The target is an Rrf2 family nitric oxide-sensitive transcriptional repressor from Lachnospiraceae.

Here is its sequence: MWLNASTDYAIRMLICLSRASGVVSSSKLAKAIGVSPRYLLQIGARLREAGFVHVGHGSAGGYQLSRPPAKISLMDVIMAMNRKGNVAVLPDKRLPKEDFHTLECTYRRLEKGIHRQLESITISDLSQTECGELNRQIGKANT

And here is our starting minibinder, 65 residues long: GRRPLTPEEEEAELARLRLERMARQIERAIRQGLDGEPSEEQIARFLRRFRRRLEAHLRRRAARA

Predicted starting complex, target first:
């Protein structure tokens, strides 16, 4: 629910833009993230409306970040791609009203914790592992 | 459509299914906590695993770009 296909591709688009120096053409970007040009335009419109990308007016039709990648969190992107900002990873399930207080409290603690994780992961963080080597916390940070 | 997916489309679909499975595993773990209320440490462990799996998925998708 929270990470649908359009959100996943939006994250990829932002990562690609964070690695570029300048405007990236729509066709090059669509090829890089593996979507049709038409689908890229839909994603791009959402990201522009959210203030994450600038569309190159009069200059060949491309995209560039409007914000530093370090200031775009996963939570920001998920909210932009989901109409109501519903970012619950847990299924939207009503708990019984009866004596399930402990389960309800646990759900709220996990949901809050998940939201904090999504807020703490930025496009900048995801872009740093372009080397293809897994981000093993210490031993793989070199060239 | 019913046309065959490209390799990239297949990978995206598999990645989406993996995330959905992870979300269901989190839900099951929460529900199972009713039988033995989850400790702060168990919750923290789930959140670390959630973050790690999410980052791995997203980085894997970005590496194909």

Every structure we discuss is a computed model, and every effect on binding is a prediction that no experiment has checked.

## Variant 1: positions 54, 55 and 59

We begin in the binder's second helix, with L to Y at position 54, E to K at 55 and R to H at 59. L54 sits against the target's W2 and L74, and E55 against its I121. R59 hydrogen-bonds to the backbone of target D125 and leans on L126.

If these replacements go ahead, the starting design is predicted to remain the better binder, so it stays our working design. The variant has no reliable pose. Tyrosine may be too bulky for the leucine's place, but we cannot separate the three changes.

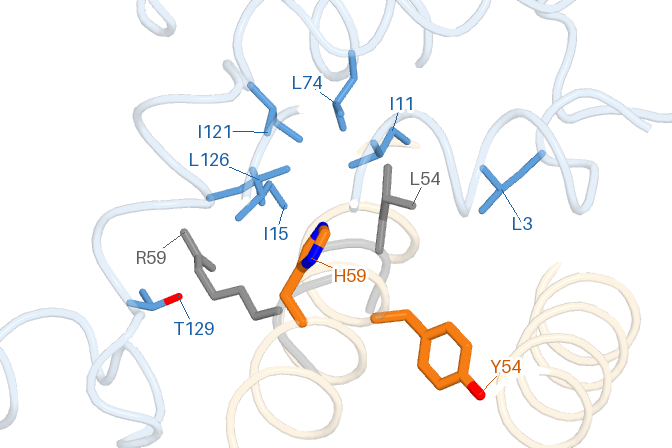
L to Y at 54 and R to H at 59 are overlaid on the earlier pose near target L74, I121 and L126, with old side chains gray, new ones orange and target residues blue. Only one of the repeated predictions is pictured each time, with dashes for its possible hydrogen bonds; the text follows the consensus of the predictions, so the two can differ.

## Variant 2: positions 34 and 57

Next come L to W at position 34, in the binder's loop, and H to V at 57, in its second helix. L34 touches target L103, and H57 hydrogen-bonds to target D8.

The pair is worth a look, because it is predicted to impair binding. Modelling cannot place this variant with confidence. Tryptophan needs more room and valine cannot make histidine's hydrogen bond, so either could be responsible.

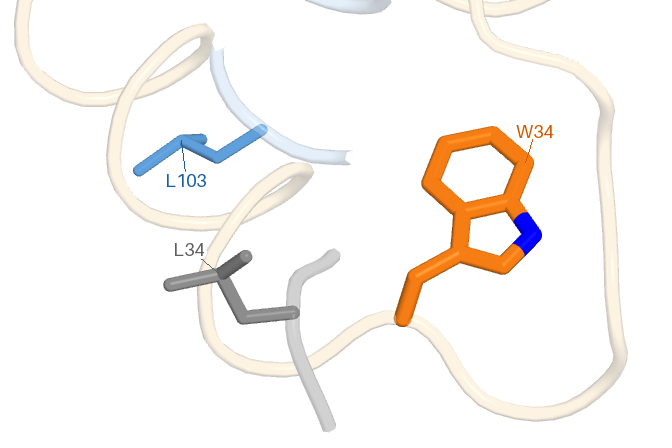
L to W at 34 is overlaid on the earlier pose beside target L103.

## Variant 3: position 38

Now take a single replacement, P to A at position 38. This loop proline rests on the target's T106.

The predicted effect on affinity is detrimental, and no dependable pose emerges. Proline both restrains the backbone and offers a small nonpolar surface, so alanine may loosen the loop while covering less of the target.

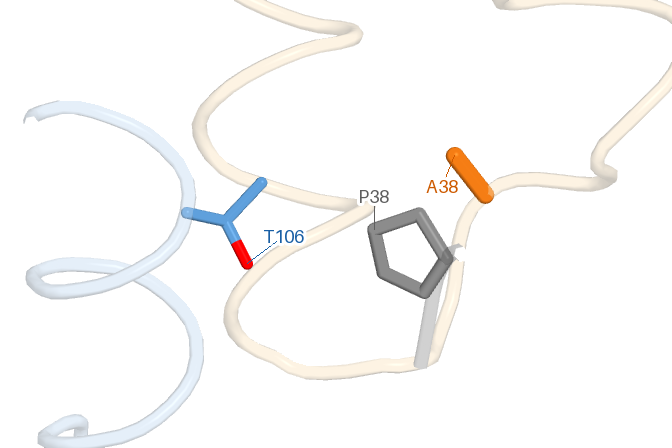
P to A at 38 is overlaid on the earlier pose beside target T106.

## Variant 4: position 57

Here we have H to F at position 57 on its own, exchanging the ring that hydrogen-bonds to target D8 for a nonpolar one.

The modelled complex binds less tightly than with the working design, and its geometry is uncertain. Presumably, in a design where the histidine does reach D8, phenylalanine fails to make up for that lost bond.

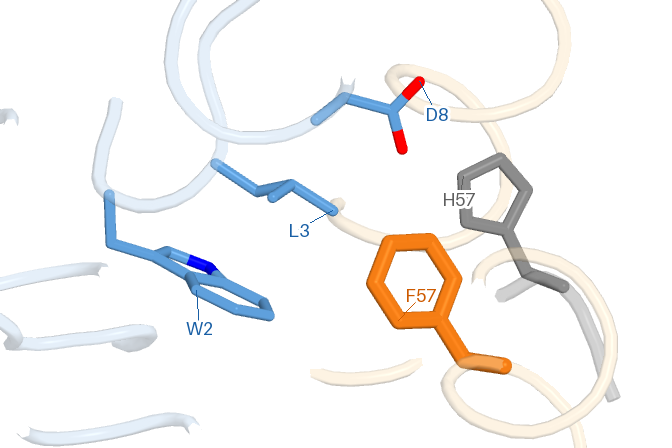
H to F at 57 is overlaid on the earlier pose near target W2, L3 and D8.

## Variant 5: position 62

Near the end of the second helix, consider A to E at position 62. The alanine lies against target I15.

If this goes ahead, we expect the working design to be the better binder. We have no trustworthy pose to inspect, but a charged carboxylate is plausibly a poor partner for isoleucine.

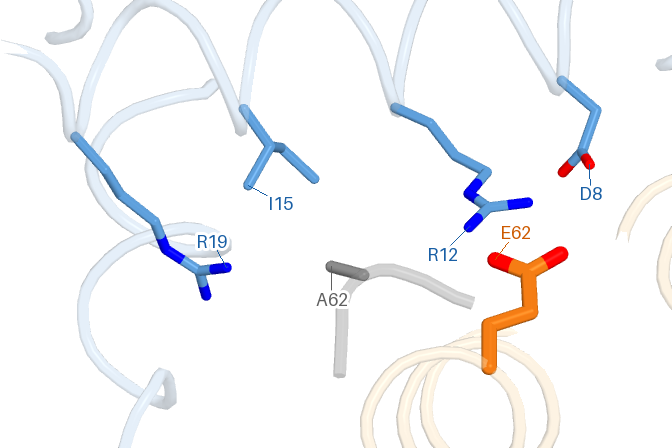
A to E at 62 is overlaid on the earlier pose near target R12, I15 and R19.

## Variant 6: position 43

Toward the other end of that helix is I to R at position 43. The isoleucine contacts target L110.

This one deserves a look, because it impairs predicted binding. The variant finds no convincing placement. A likely reason is that arginine brings a long, charged side chain to a contact between hydrocarbons.

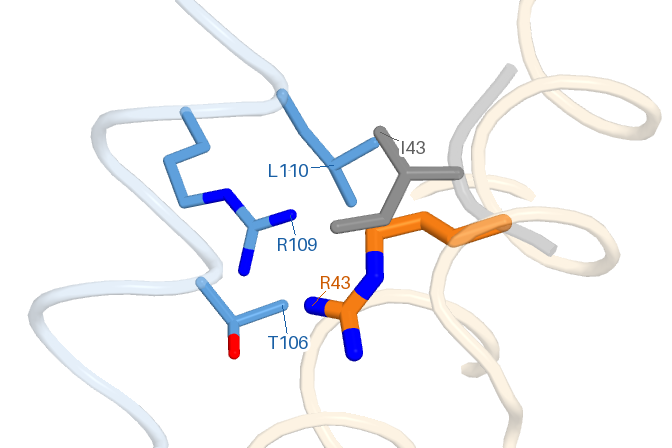
I to R at 43 is overlaid on the earlier pose near target T106, R109 and L110.

## Variant 7: position 37

Back in the loop, we have E to H at position 37, where the glutamate touches target T102.

The computed effect on affinity is detrimental, with the pose left unresolved. Losing a negative charge in the neighborhood of target R109 might matter, but the T102 contact alone does not explain the result.

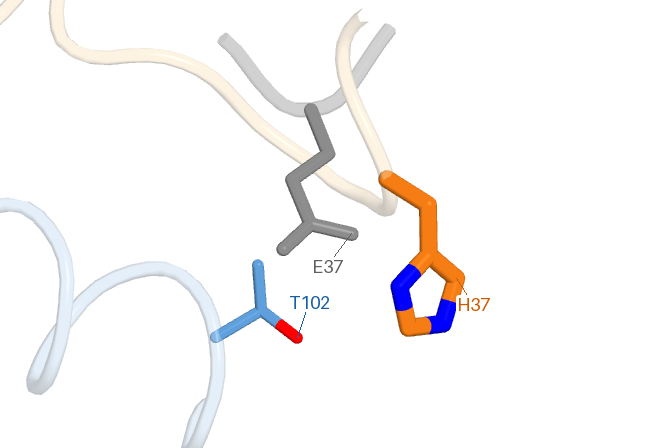
E to H at 37 is overlaid on the earlier pose beside target T102.

## Variant 8: position 51

What about R to L at position 51? From the second helix, this arginine hydrogen-bonds to the target's Q117 and S120 and lies along Q117 and I121.

The variant is predicted to bind less tightly than the working design, which is still our starting sequence. No clear pose results. Leucine can supply nonpolar contact, so the missing ingredient is probably arginine's reach and polar tip.

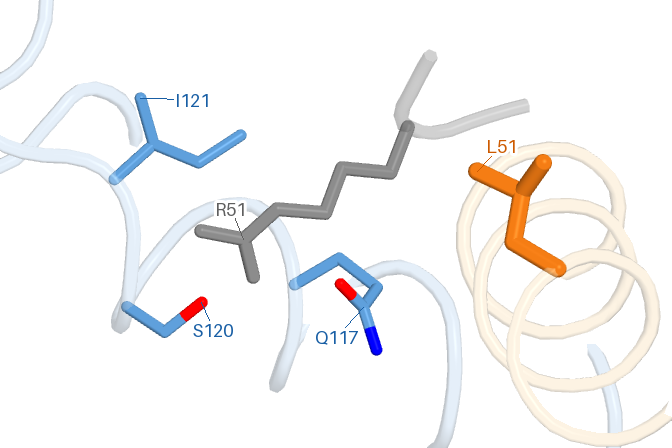
R to L at 51 is overlaid on the earlier pose near target Q117, S120 and I121.

## Variant 9: positions 16 and 30

We move to the first helix for R to Q at position 16 and I to V at 30. R16 only grazes target L3 and A5, while I30 contacts target L90, Y107 and L110.

With these replacements, the working design is predicted to be outperformed, and we carry both forward. Q16 now meets target M1 and W2, and V30 meets target L103 and T106. Binder L19 gains target W2, binder R31 gains target L103, and binder E27 trades target P91 for Y107. The helix seems to settle differently with these shorter side chains, though neither can take the credit alone.

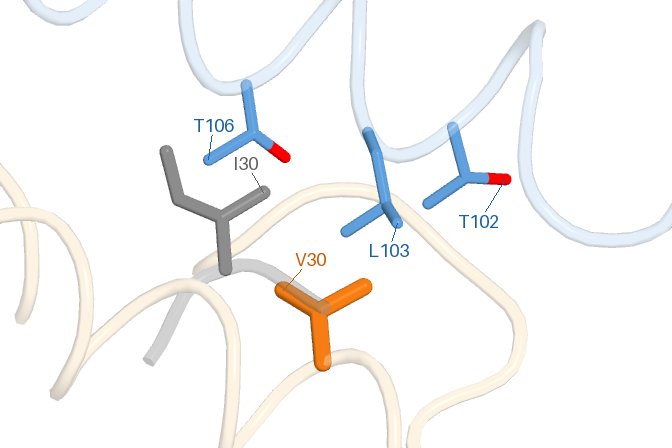
I to V at 30 appears near target T102, L103 and T106, with the old binder overlaid on the new pose.

## Variant 10: positions 46, 57 and 59

This variant has F to I at position 46, H to Y at 57 and R to Q at 59, all in the second helix. F46 touches target L110, and H57 hydrogen-bonds to target D8. R59 bonds to the target backbone at D125 and Q128 and touches L126, though it lies near the target's similarly charged R136.

The trio is instructive, because it is expected to impair binding. I46 keeps target L110, but Y57 merely brushes target L3 and D8, and Q59 rests on target T129. Binder R31 loses target L103, and binder E37 loses a salt bridge to target R109. The lost polar interactions are a plausible cause.

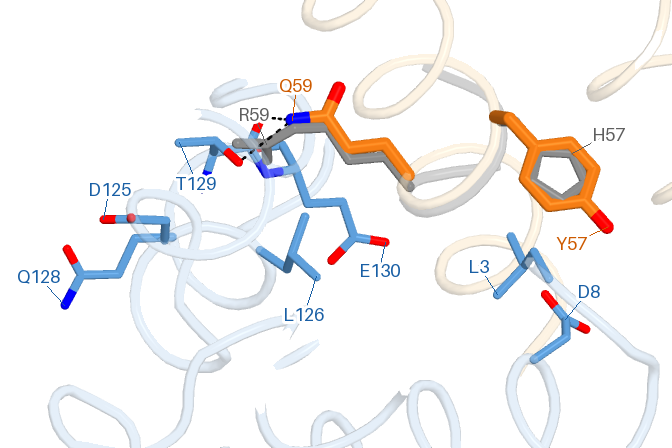
R to Q at 59 and H to Y at 57 appear with target D8, D125, Q128 and T129.

## Variant 11: position 30

We return to the first helix with V to R at position 30. The valine sits against target L103 and T106.

The predicted effect on affinity is strongly detrimental, and no credible pose remains. Both isoleucine and valine find nonpolar partners from here, which suggests that arginine is too long and too charged to be buried at this spot.

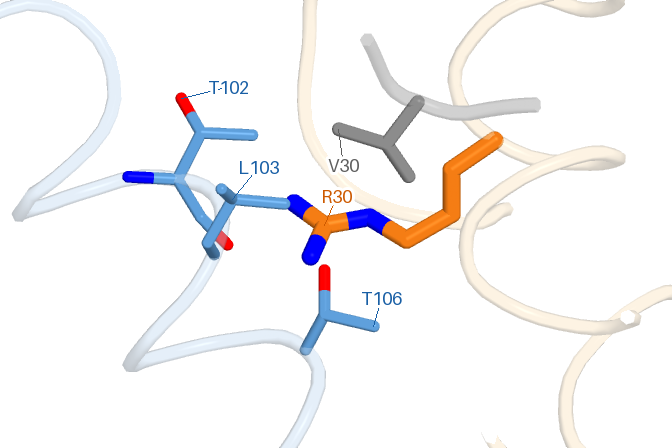
V to R at 30 is overlaid on the earlier pose near target T102, L103 and T106.

## Variant 12: positions 13, 46 and 55

Now we combine E to N at position 13, F to I at 46 and E to L at 55. E13, in the first helix, has no lasting target contact. F46 touches target L110, and E55 touches target I121.

The modelled complex binds about as tightly as with the working design, so nothing is carried forward. N13 remains unengaged, while I46 and L55 keep the same partners. Binder R31 and R59 lose target L103 and L126, respectively. These replacements appear tolerated, although opposing effects could be cancelling.

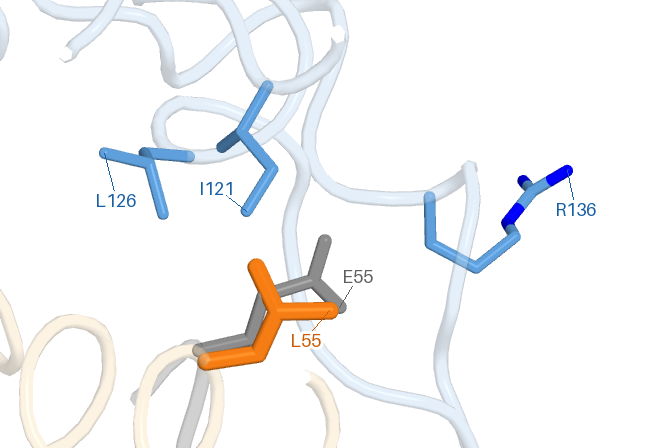
E to L at 55 appears with target I121, L126 and R136.

## Variant 13: positions 24 and 54

Next are R to P at position 24 and L to F at 54. R24, within the first helix, makes no consistent target contact, whereas L54 nestles against target W2 and L74.

If these go ahead, the working design is predicted to be the better binder by far. The variant cannot be placed reliably. Proline can disrupt a helix without ever touching the target, and phenylalanine may crowd position 54, as we suspected of tyrosine. Neither aromatic replacement is tested alone.

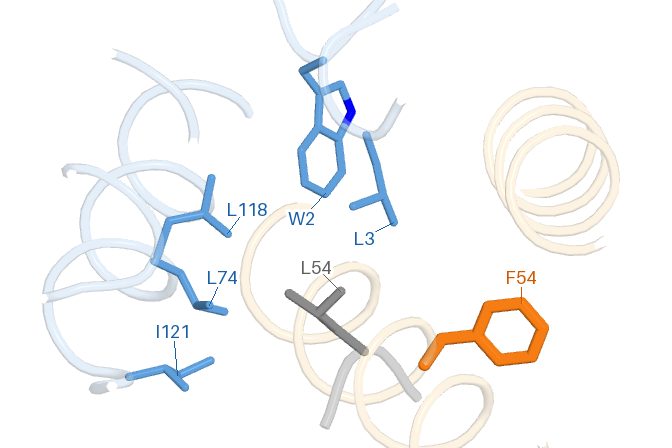
L to F at 54 is overlaid on the earlier pose near target W2, L74 and L118.

## Variant 14: positions 50 and 64

In the second helix we have F to Y at position 50 and R to E at 64. F50 lies among target W2, I114, Q117 and L118, while R64 hardly reaches target R12.

The pair merits attention, because it severely impairs predicted binding. Without a dependable pose, my guess is that tyrosine's hydroxyl is costly in that largely nonpolar pocket, though the charge reversal may contribute.

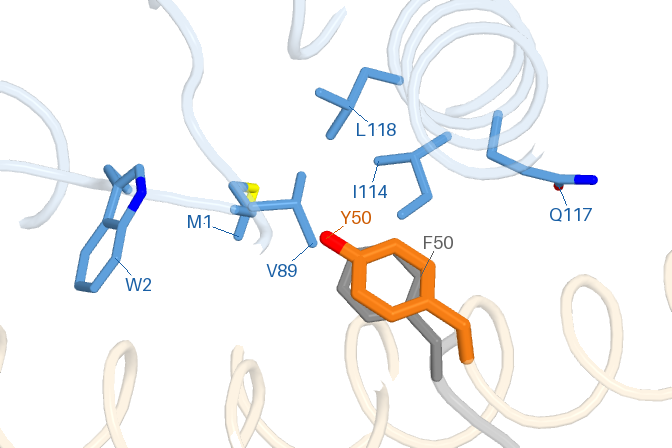
F to Y at 50 appears with target W2, I114, Q117 and L118.

## Variant 15: position 26

Consider I to F at position 26, where the first helix meets target L110.

The expected effect on affinity is strongly detrimental, and the binding geometry is unresolved. Both side chains are hydrophobic, so the trouble is probably shape: a broad, rigid ring may not fit where isoleucine does.

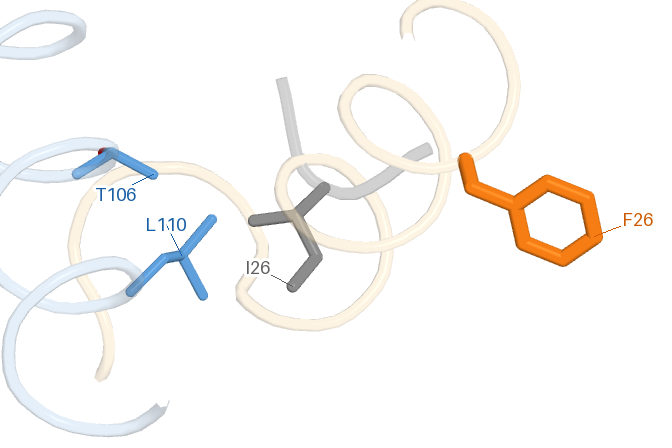
I to F at 26 is overlaid on the earlier pose near target T106 and L110.

## Variant 16: position 15

Earlier in the same helix comes A to F at position 15. The alanine has no persistent contact with the target.

This variant is predicted to bind far more tightly than the working design, and takes its place. F15 reaches target W2 and L3, and binder A23 gains target Y107. Meanwhile, binder L19 and L54 lose target W2, and binder E55 loses target I121. Here one replacement earns the credit, probably because its ring covers nonpolar surface beyond alanine's reach.

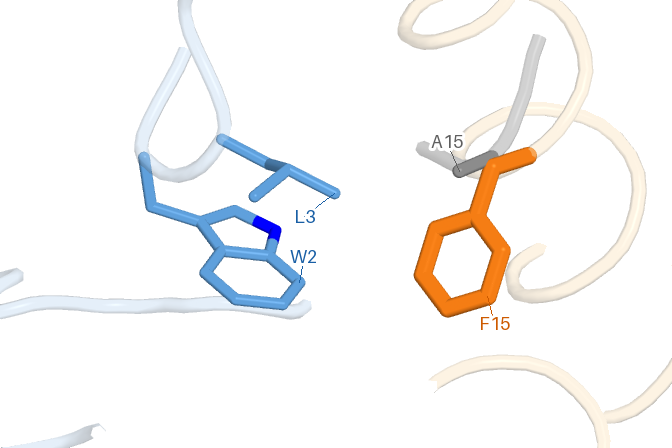
A to F at 15 appears with target W2 and L3.

## Variant 17: positions 29, 55 and 57

Now take A to E at position 29, E to L at 55 and H to F at 57. A29, in the first helix, has no regular target partner. In this working design, E55 only skims target I121, and H57 only skims target L3 and D8.

If these go ahead, the working design is predicted to be outperformed, so we keep all three. E29 stays unengaged, L55 settles on target I121, and F57 on target L3. Binder E8 leaves target Y9 for a salt bridge with target R12, near the like-charged D8. Binder E37 gains target C105, and binder F15 loses target W2.

Recall that F57 alone lowered predicted affinity in the starting design. Here the histidine has already lost its hydrogen bond, so a nonpolar ring may have less to make up for. The accompanying replacements could also account for the gain.

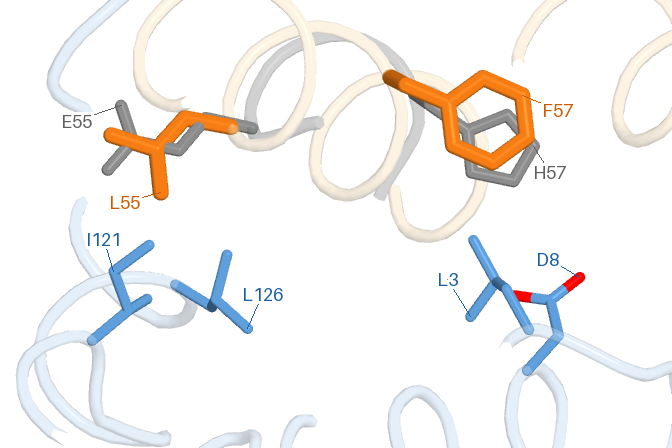
E to L at 55 and H to F at 57 appear with target L3, D8, I121 and L126.

## Variant 18: positions 26, 38 and 46

This variant brings I to M at position 26, P to T at 38 and F to I at 46. I26 touches target L110, and F46 touches target L110 and I114. P38 rests on target T106 and R109, with a backbone hydrogen bond to R109.

It is worth examining, because it greatly impairs computed binding. The pose shifts: M26 moves to target L90 and I114, T38 disengages, and I46 keeps only target L110. Binder F15 gains target L3, N4 and A5, but binder E8 loses its salt bridge and binder Q16 its hydrogen bond to target W2. Given the earlier alanine result, I suspect the lost proline, though all three changes may matter.

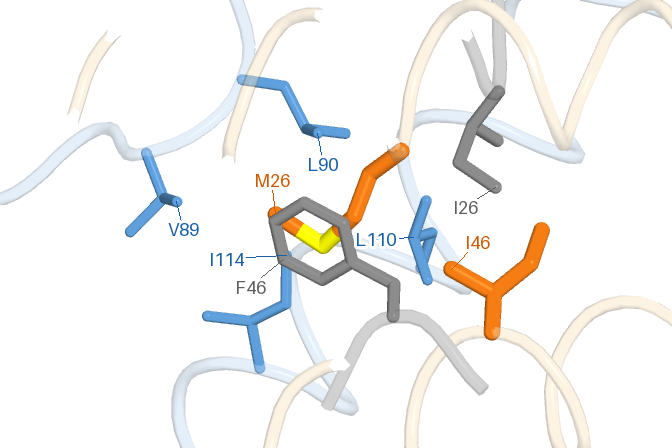
I to M at 26 and F to I at 46 appear near target L90, L110 and I114, with the old binder overlaid on the new pose.

## Variant 19: positions 23 and 61

Here we have A to E at position 23 and R to A at 61, one in each helix. A23 fits against target L90 and Y107. R61 forms a salt bridge with target D8, close to the target's positive R12.

The predicted effect on affinity is detrimental. In a shifted pose, E23 hydrogen-bonds to target W2, and A61 makes a backbone hydrogen bond with target R12. Binder E8 leaves target R12 for S36 and Y39, binder E11 gains target Y9, and binder Q16 loses its bond to target W2. The new contacts apparently fail to repay the lost salt bridges and alanine's close fit.

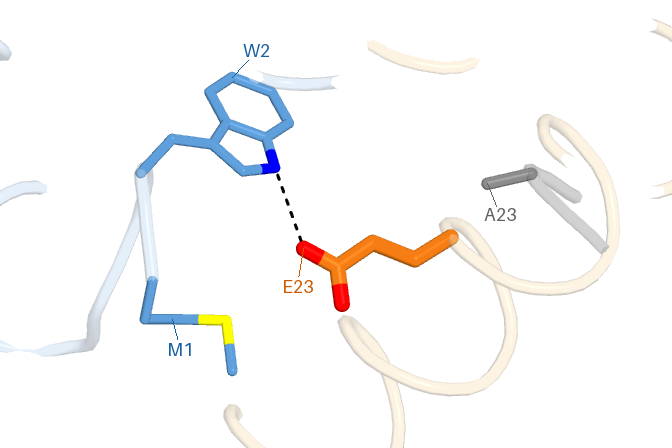
A to E at 23 appears near target M1 and W2, with the old binder overlaid on the new pose.

## What this target wants

The best design overall is variant 17, predicted to bind far better than the start. It carries Q16, V30, F15, E29, L55 and F57, and its interface is modelled with confidence.

Here is its sequence: GRRPLTPEEEEAELFQLRLERMARQIEREVRQGLDGEPSEEQIARFLRRFRRRLLAFLRRRAARA

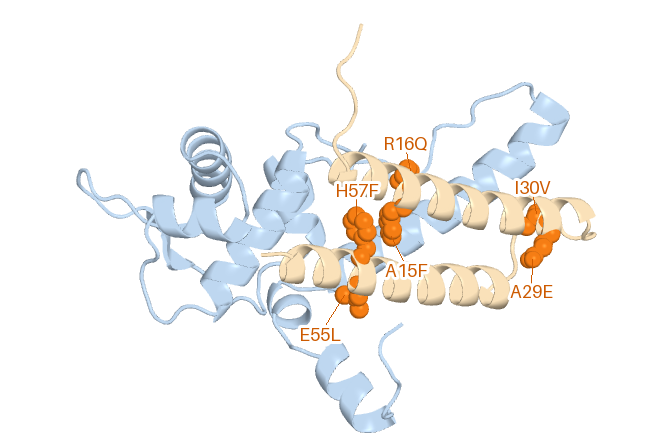
The whole final complex shows the target in pale blue and the binder in pale orange, with side chains that differ from the start as orange spheres.

The predictions favor a closely fitted nonpolar core. Binder I26 and F46 cover target L110, binder F50 sits among target W2, I114 and L118, and binder L54 meets W2. Binder L55 and F57 extend that surface to target I121 and L3, although their benefit appears only in combination. The first helix seems to suit compact residues at 23 and 30 and glutamine at 16. Phenylalanine at 15 gives the clearest predicted gain, even though its contacts do not persist in the final model.

Around that core, the predictions favor keeping the binder's E37, P38 and I43 beside target R109, and arginines at 51, 59 and 61 to engage the target's Q117 and S120, its D125 backbone and its D8, respectively.

They disfavor arginine at binder positions 30 and 43, glutamate at 62 and phenylalanine at 26. Less certainly, since these came with other replacements, they also argue against aromatic rings at 54, a hydroxyl at 50, charge at 23 and proline within the first helix.